Interviewer: The target is an ester cyclase from Halobacteria, possibly just one domain of it: MVTIGDENKELVRRVNDGLNEQSREVFAALHADDVVVHDGSEEIRGIDAALEHESELWTAFPDIHHTLETVLADGDEVAYRFTATGTHEGPFHGVPPTGRAFEITGHGSVRIEDGELAEVWLDYDALGMLRQLGVVDSPSE

The starting binder is a nanobody, numbered sequentially along its chain rather than by an antibody scheme: QVQLVESGGGLVQAGGSLRLSCAASGSLFGAAGIGWYRQAPGKQRELVAAIKFLGRLKYADSVKGRFTLSRDNAKNTVYLQMNSLKPEDTAVYYCNVLLYEEYWGQGTQVTVSS

The predicted pose of the binder on its target:
Amino acid sequence: MVTIGDENKELVRRVNDGLNEQSREVFAALHADDVVVHDGSEEIRGIDAALEHESELWTAFPDIHHTLETVLADGDEVAYRFTATGTHEGPFHGVPPTGRAFEITGHGSVRIEDGELAEVWLDYDALGMLRQLGVVDSPSE
Amino acid sequence: QVQLVESGGGLVQAGGSLRLSCAASGSLFGAAGIGWYRQAPGKQRELVAAIKFLGRLKYADSVKGRFTLSRDNAKNTVYLQMNSLKPEDTAVYYCNVLLYEEYWGQGTQVTVSS
Repeated sequence: MVTIGDENKELVRRVNDGLNEQSREVFAALHADDVVVHDGSEEIRGIDAALEHESELWTAFPDIHHTLETVLADGDEVAYRFTATGTHEGPFHGVPPTGRAFEITGHGSVRIEDGELAEVWLDYDALGMLRQLGVVDSPSE
Repeated sequence: QVQLVESGGGLVQAGGSLRLSCAASGSLFGAAGIGWYRQAPGKQRELVAAIKFLGRLKYADSVKGRFTLSRDNAKNTVYLQMNSLKPEDTAVYYCNVLLYEEYWGQGTQVTVSS
């Protein structure tokens, strides 16, 4: 018997596959039109803004790849741990490409409504990424 | 690559029925969406019916209760049963499958006369 939790985990895995394929069409098909994405403290509202955000990442890191490590579901929510990798080959937040690679970990969760991602929370090692890219210094001392 | 071949269109009187078929050349497993769009002369292409990734069915408001979308996974075929047809249903109907890219059929004409 397939549970709602099992189906919701499969939806998250399919979203991840679409992100790794950099498919705008799959992204739009699996997210609500009025999706809300919480990228740390930043709030991104609506499918168009969410797609623009992803497109900026794909441009900056053409080989960006997310690996889902742990995926847990409870009701209409899914939480996951991931590893992300990429090479800085395009402009990113006003920083010219450094040519450096990154590997970081992060966590996210999603709320699923009517078979689509309605709300997304992402928290990842952004400072670690910037240090690996050589954009900021490591805190010493 | 996936090729989609539609069939079942034609001319029918108002109140009649047609069944459209879309045969895919390969597996539709893992598709993010499978369904039908239509385009009437001078109008933009619009969604008619779709099977979403988790199997949830979505219908345009104008066809709810009259059209039924189904699929036969063993035959890689999607069906649109169209009942109680109206002249405003006249359009070219296109099969659409979204795997990682969109695939479209060539379209099949449906004409509903008064």

How does it sit?

Designer: Every structure and binding verdict here comes from computation, not experiment. The nanobody covers a largely helical, acidic surface. In CDR1, Ala32 rests against the target's Val26 and Leu30, while the backbone of Gly30 hydrogen-bonds to target Arg14. CDR2 lays Phe53 and Leu54 along the helix carrying that arginine, with Lys52 and Arg56 reaching target Glu116 and Asp114. CDR3 spreads across the target from Arg14 to Val26.

Interviewer: What does Leu54→Phe do in CDR2?

Designer: It scores far below the start. Leucine leans on the target's helical Glu7, whereas the phenylalanine variant has no reliable predicted placement. A rigid ring may be too bulky here.

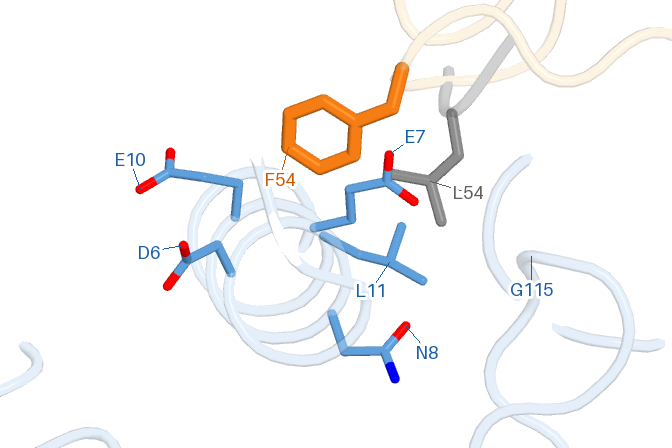
Leu54→Phe near target Glu7 and Leu11, with the old side chain gray, the new one orange and target residues blue. In every panel, a dashed line is a polar contact in that particular model; the text counts only contacts that most of the models share.

Interviewer: And Ala32→Val/Arg56→Tyr?

Designer: The pair ranks far worse. Ala32 fits against target Val26 and Leu30, and Arg56 lies on target Asp114, hydrogen-bonding to its backbone. The variant cannot be docked with confidence. Crowding by valine or loss of the arginine could each be responsible.

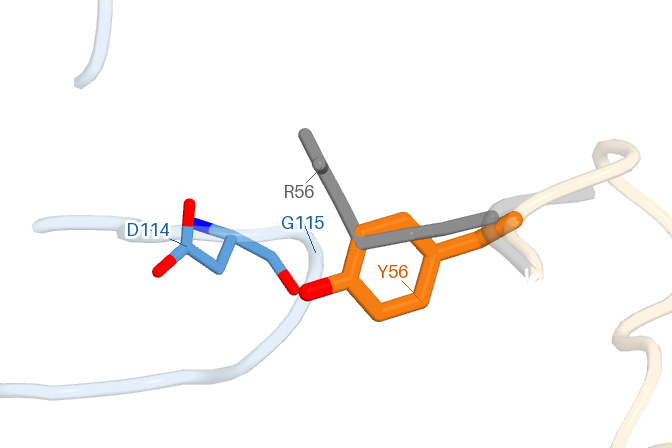
Arg56→Tyr by target Asp114 and Gly115, overlaid on the earlier pose.

Interviewer: How about Leu54→Ile?

Designer: It is inferior by the score, and its position on the target is uncertain. Isoleucine matches leucine in size but branches nearer the backbone. Taken with phenylalanine, this suggests that the contact with target Glu7 depends on shape as well as hydrophobicity.

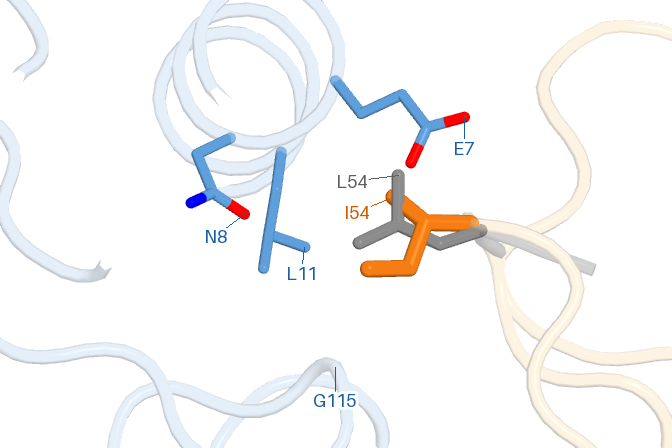
Leu54→Ile beside target Glu7, Asn8 and Leu11.

Interviewer: What comes of Arg56→His/Leu99→Ile?

Designer: The modelled interface improves greatly, making this the current lead. His56 gives up arginine's hydrogen bond but lies against both Asp114 and Gly115 in a target loop. Ile99, in CDR3, keeps leucine's backbone hydrogen bond to target Arg14. A compact ring may suit that loop, or isoleucine may steady CDR3, but the step cannot separate them.

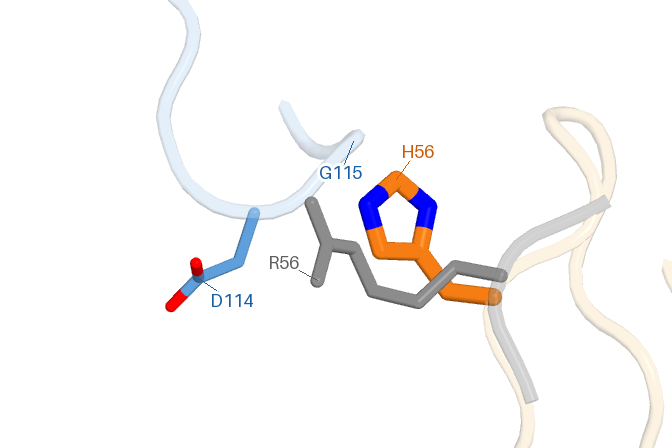
Arg56→His next to target Asp114 and Gly115.

Interviewer: From there, Lys52→Asn/His56→Tyr?

Designer: That scores far below the current lead. Tyr56 touches the same loop residues as histidine. Asn52 loses lysine's salt bridge to Glu116 on a target strand, instead meeting target Leu30 and hydrogen-bonding to the Gly115 backbone. The binder's backbone bonds to target Arg14 from Gly30 and Ile99 also go, though Ala31 forms one and Lys58 pairs with target Asp33. Losing the Glu116 bridge may shift the binder, but neither change is isolated.

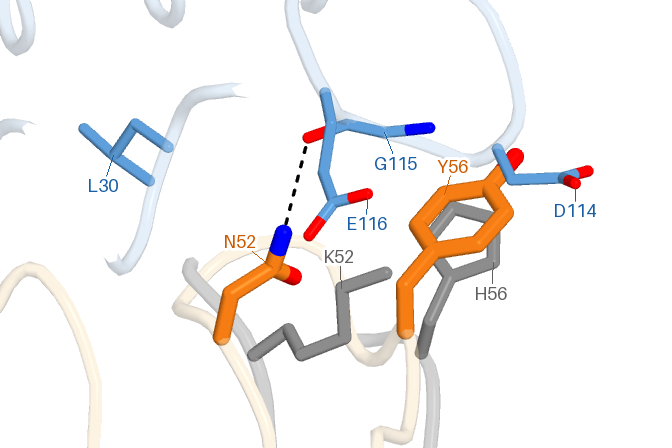
Lys52→Asn/His56→Tyr among target Leu30, Asp114, Gly115 and Glu116.

Interviewer: What about Glu102→Ser in CDR3?

Designer: It ranks better and becomes the current lead. Glu102 sits against the target's Glu25, putting like charges together. Ser102 hydrogen-bonds to that glutamate through both backbone and side chain, so relieved repulsion and a well-placed donor probably explain the gain. The binder's Lys52 also picks up a hydrogen bond to the backbone of target Ala29.

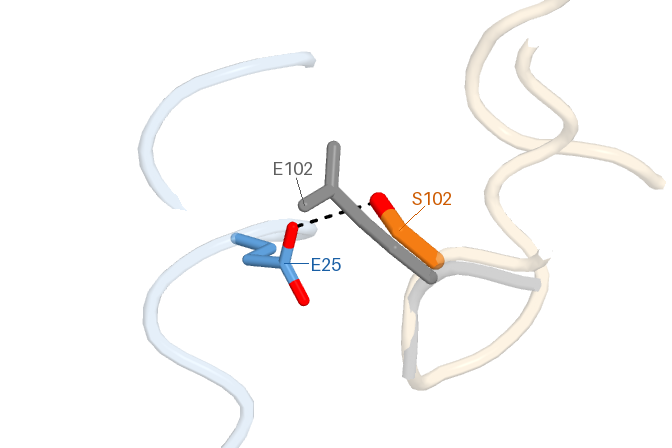
Glu102→Ser beside target Glu25.

Interviewer: How does Lys58→Pro/Ile99→Ala fare?

Designer: It is far inferior by the score, with no trustworthy pose. In the current lead, Lys58 of CDR2 forms a salt bridge with Asp33 in a target loop, and Ile99 bonds to target Arg14. Proline removes the charge and restricts the backbone, while alanine may leave CDR3 less supported. Either could matter.

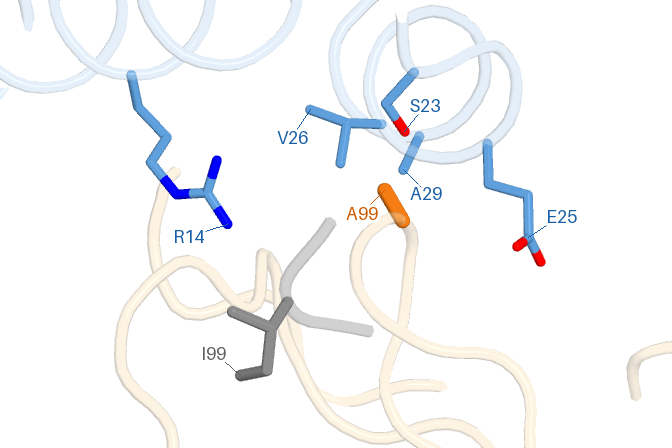
Ile99→Ala near target Arg14 and Val26, superimposed on the earlier pose.

Interviewer: And Tyr100→His?

Designer: The modelled interface deteriorates sharply. This CDR3 tyrosine covers the target's helical Asp17, Gly18 and Glu21, with a backbone hydrogen bond to target Ser23. With histidine, the prediction settles on no clear arrangement. Its shorter, more polar side chain may cover the patch poorly.

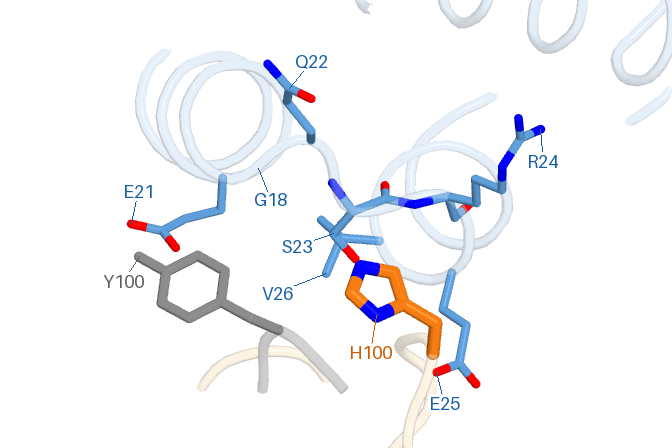
Tyr100→His near target Gly18, Glu21 and Ser23, placed on the earlier pose.

Interviewer: What happens with Leu98→Ile/Ile99→Pro?

Designer: Together they rank far worse, and the docking is unreliable. Leu98 in CDR3 nestles against target Glu25 and Val26, a fit that different branching could disturb. Proline has no amide hydrogen and might distort the backbone where Ile99 bonds to target Arg14. The blame cannot be divided.

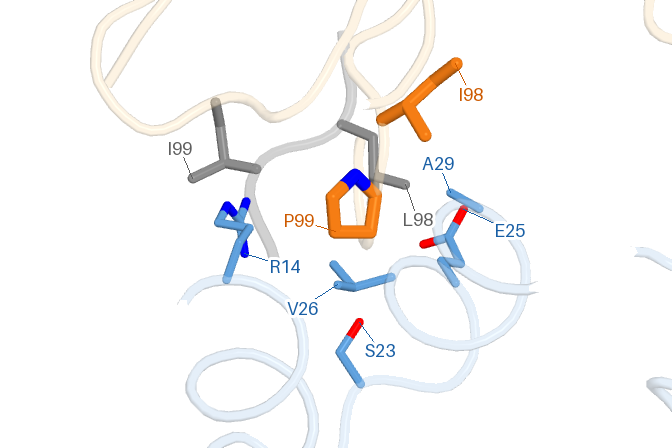
Leu98→Ile/Ile99→Pro by target Arg14, Glu25 and Val26, overlaid on the earlier pose.

Interviewer: Suppose the changes are Lys52→Arg/Ser102→Asp?

Designer: The variant scores far below the current lead and lacks a dependable placement. Arginine keeps the charge but may not reproduce lysine's fit between target Ala29 and Glu116. Aspartate replaces the serine bonded to target Glu25 with another acid. Renewed repulsion is plausible, though arginine could contribute too.

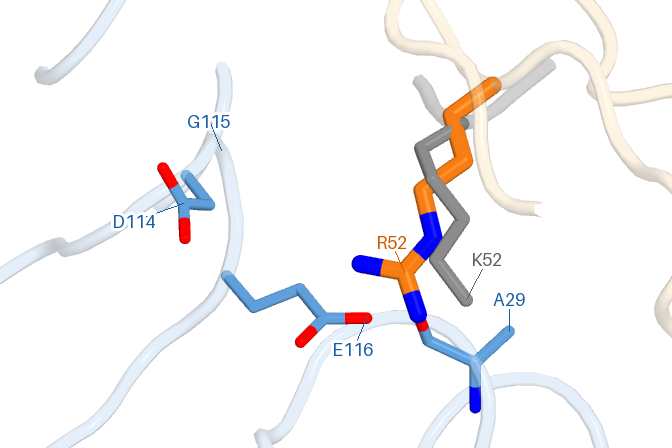
Lys52→Arg near target Ala29 and Glu116, superimposed on the earlier pose.

Interviewer: What of Glu101→Asp, also in CDR3?

Designer: It ranks far worse, leaving the binding mode unresolved. The binder's Glu101 only grazes target Glu25, so the contacts do not explain a loss this large.

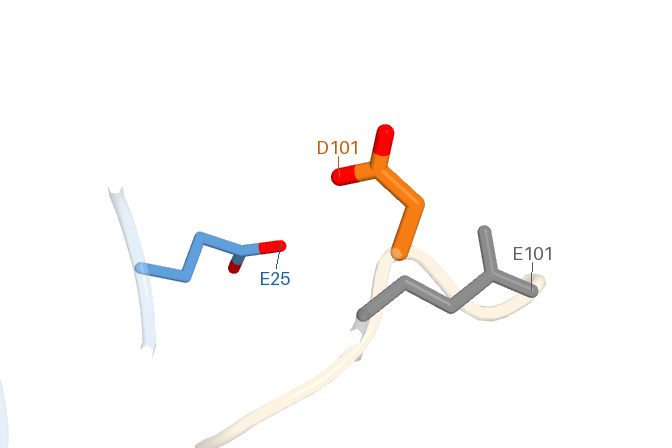
Glu101→Asp near target Glu25, placed on the earlier pose.

Interviewer: And Ala32→Leu in CDR1?

Designer: By the score it is far inferior, with no convincing pose. Alanine's methyl group already meets target Val26 and Leu30, so there is probably little spare room. That also fits the earlier pair containing valine.

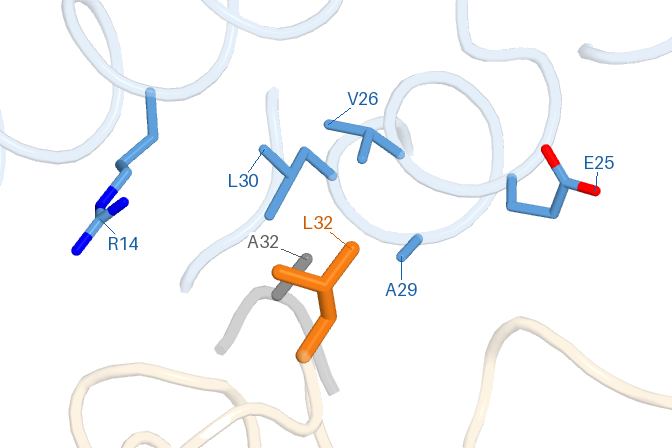
Ala32→Leu facing target Val26, Ala29 and Leu30.

Interviewer: Where does Leu98→Trp land?

Designer: It scores far below the current lead. Leucine's contact with target Glu25 and Val26 gives way to an uncertain complex. The broad indole ring is likely more than this space can hold.

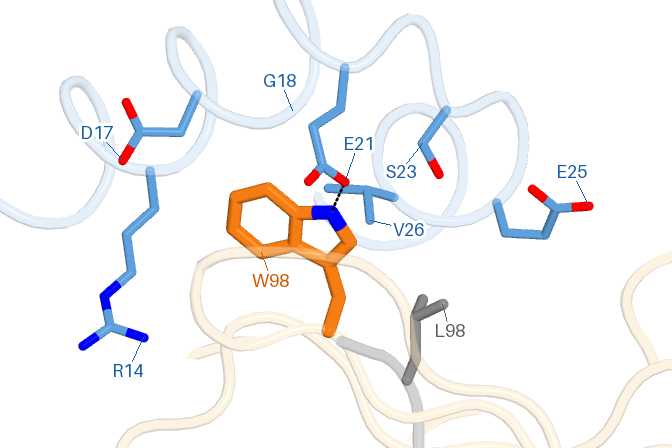
Leu98→Trp near target Arg14, Glu25 and Val26.

Interviewer: What does Phe53→Asn do in CDR2?

Designer: The modelled interface deteriorates severely, and no firm placement emerges. Phenylalanine lies across Glu10, Leu11 and Arg14 on a target helix, where a ring can cover both the leucine and the carbon stems of the charged residues. A small amide presumably cannot.

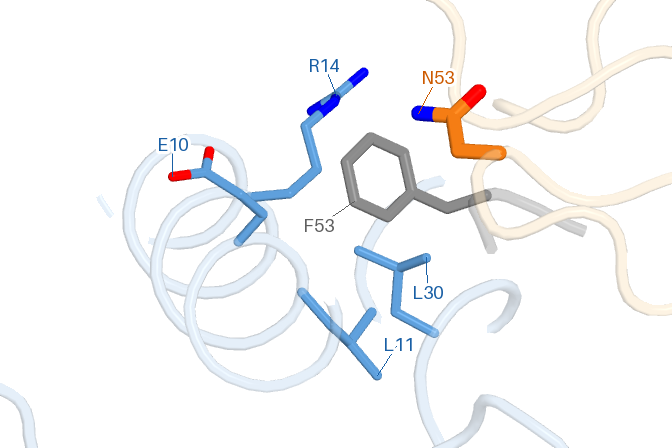
Phe53→Asn by target Glu10, Leu11 and Arg14, overlaid on the earlier pose.

Interviewer: And Phe53→Ser?

Designer: This also ranks far worse, again without a credible pose. Serine offers even less surface to that helix. Both results suggest a need for a large nonpolar side chain, though neither shows that it must be aromatic.

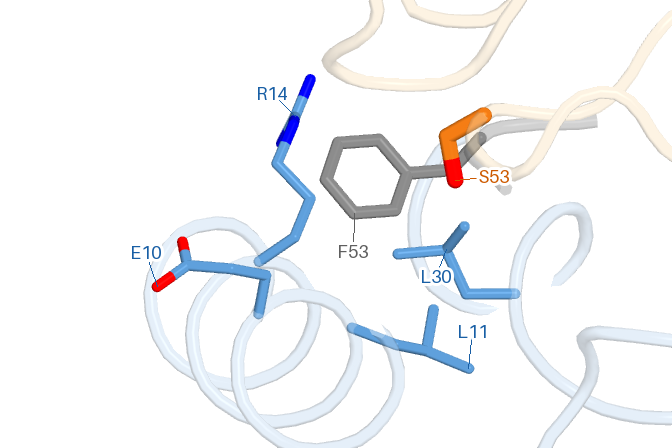
Phe53→Ser by target Glu10, Leu11 and Arg14, superimposed on the earlier pose.

Interviewer: How about the binder's Phe29→Asp in CDR1?

Designer: It is superior by the score and takes over as the current lead. Neither residue keeps a consistent contact with the target, so the contacts offer no explanation. An indirect effect on CDR1's shape is possible, but speculative.

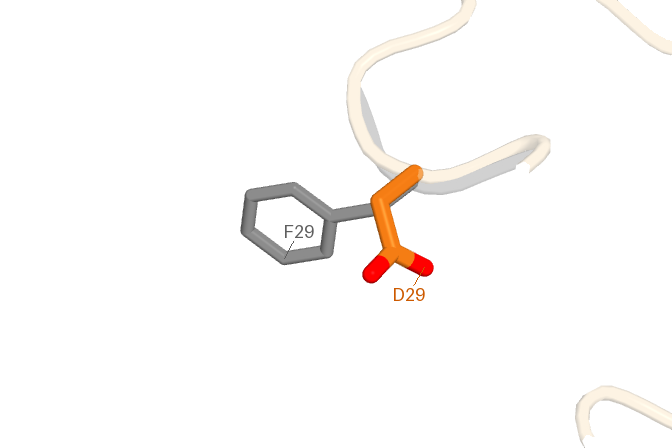
Phe29→Asp, with no target residue close enough to be drawn.

Interviewer: What follows from Leu98→Gly?

Designer: It scores far below the current lead. Where leucine presses on target Glu25 and Val26, glycine only brushes Val26 and Arg14. The binder's Tyr100 also loses its hold on target Asp17, Gly18 and Ser23, and salt bridges from Lys58 to target Asp33 and Glu116 do not compensate. Considering tryptophan too, position 98 seems to need a medium-sized side chain that fills the space and supports CDR3.

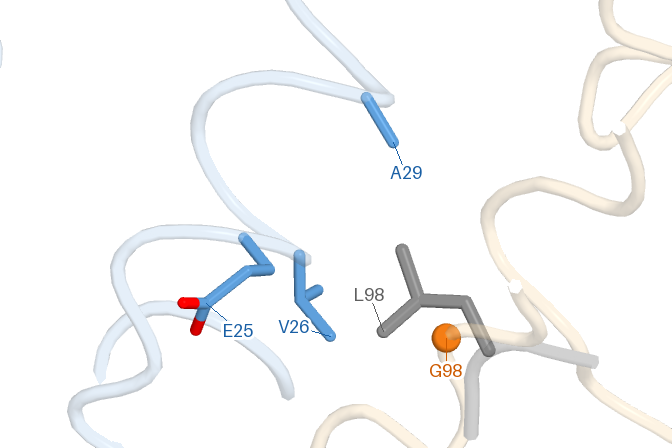
Leu98→Gly near target Glu25, Val26 and Ala29.

Interviewer: And Tyr100→Met?

Designer: It ranks about level, so the current lead keeps its tyrosine. Methionine covers the same target residues, Asp17, Gly18 and Glu21, and preserves the backbone bond to Ser23. Set beside histidine, this suggests that reach and nonpolar surface count for more than a ring or hydroxyl.

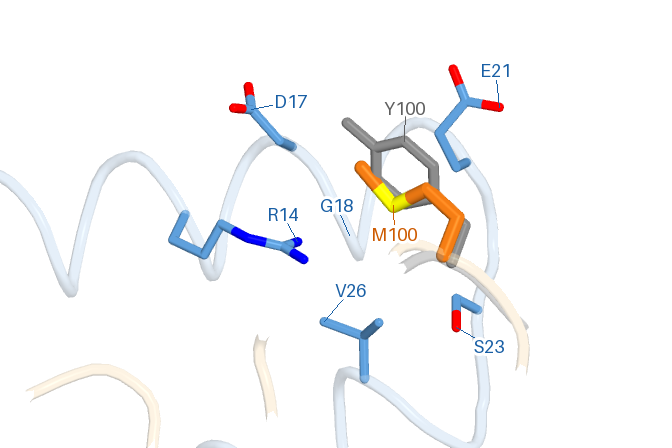
Tyr100→Met against target Asp17, Gly18, Glu21 and Ser23.

Interviewer: Which design comes out best overall?

Designer: The one carrying Phe29→Asp/Arg56→His/Leu99→Ile/Glu102→Ser, which ranks far better than the start and has a confidently predicted interface. Its sequence is: QVQLVESGGGLVQAGGSLRLSCAASGSLDGAAGIGWYRQAPGKQRELVAAIKFLGHLKYADSVKGRFTLSRDNAKNTVYLQMNSLKPEDTAVYYCNVLIYESYWGQGTQVTVSS

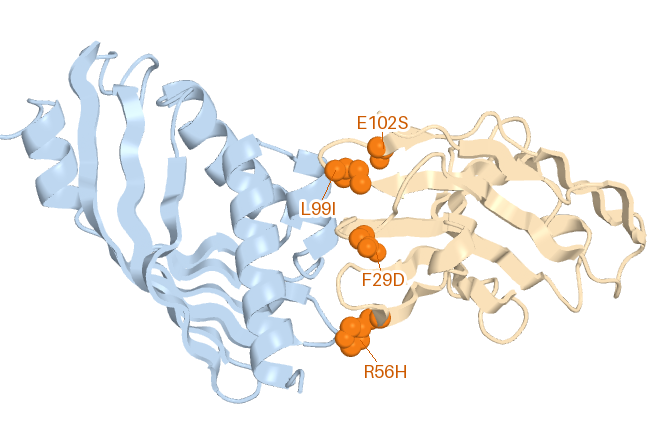
The final complex, with the target pale blue, the binder pale orange and side chains that differ from the start as orange spheres.

Interviewer: So what does this target want from a binder?

Designer: The predictions favor closely fitted nonpolar side chains on its helices: Phe53 over target Glu10, Leu11 and Arg14, Leu54 by Glu7 and Leu11, a small Ala32 against Val26 and Leu30, and Leu98 on Glu25 and Val26. Binder position 100 takes tyrosine or methionine over target Asp17, Gly18 and Glu21.

The favored polar contacts are backbone hydrogen bonds from Gly30 and Ile99 to target Arg14, Lys52 pairing with target Glu116, and a neutral serine at 102 bonding to target Glu25. His56 on the target's Asp114 loop is favored together with Ile99, while the binder's Asp29 helps for unclear reasons.

They argue against extra bulk at binder positions 32, 54 and 98, small polar residues at 53, glycine at 98, histidine at 100 and an acid at 102. Even Leu54→Ile and Glu101→Asp lose ground, so chemical similarity alone is a poor guide on this surface.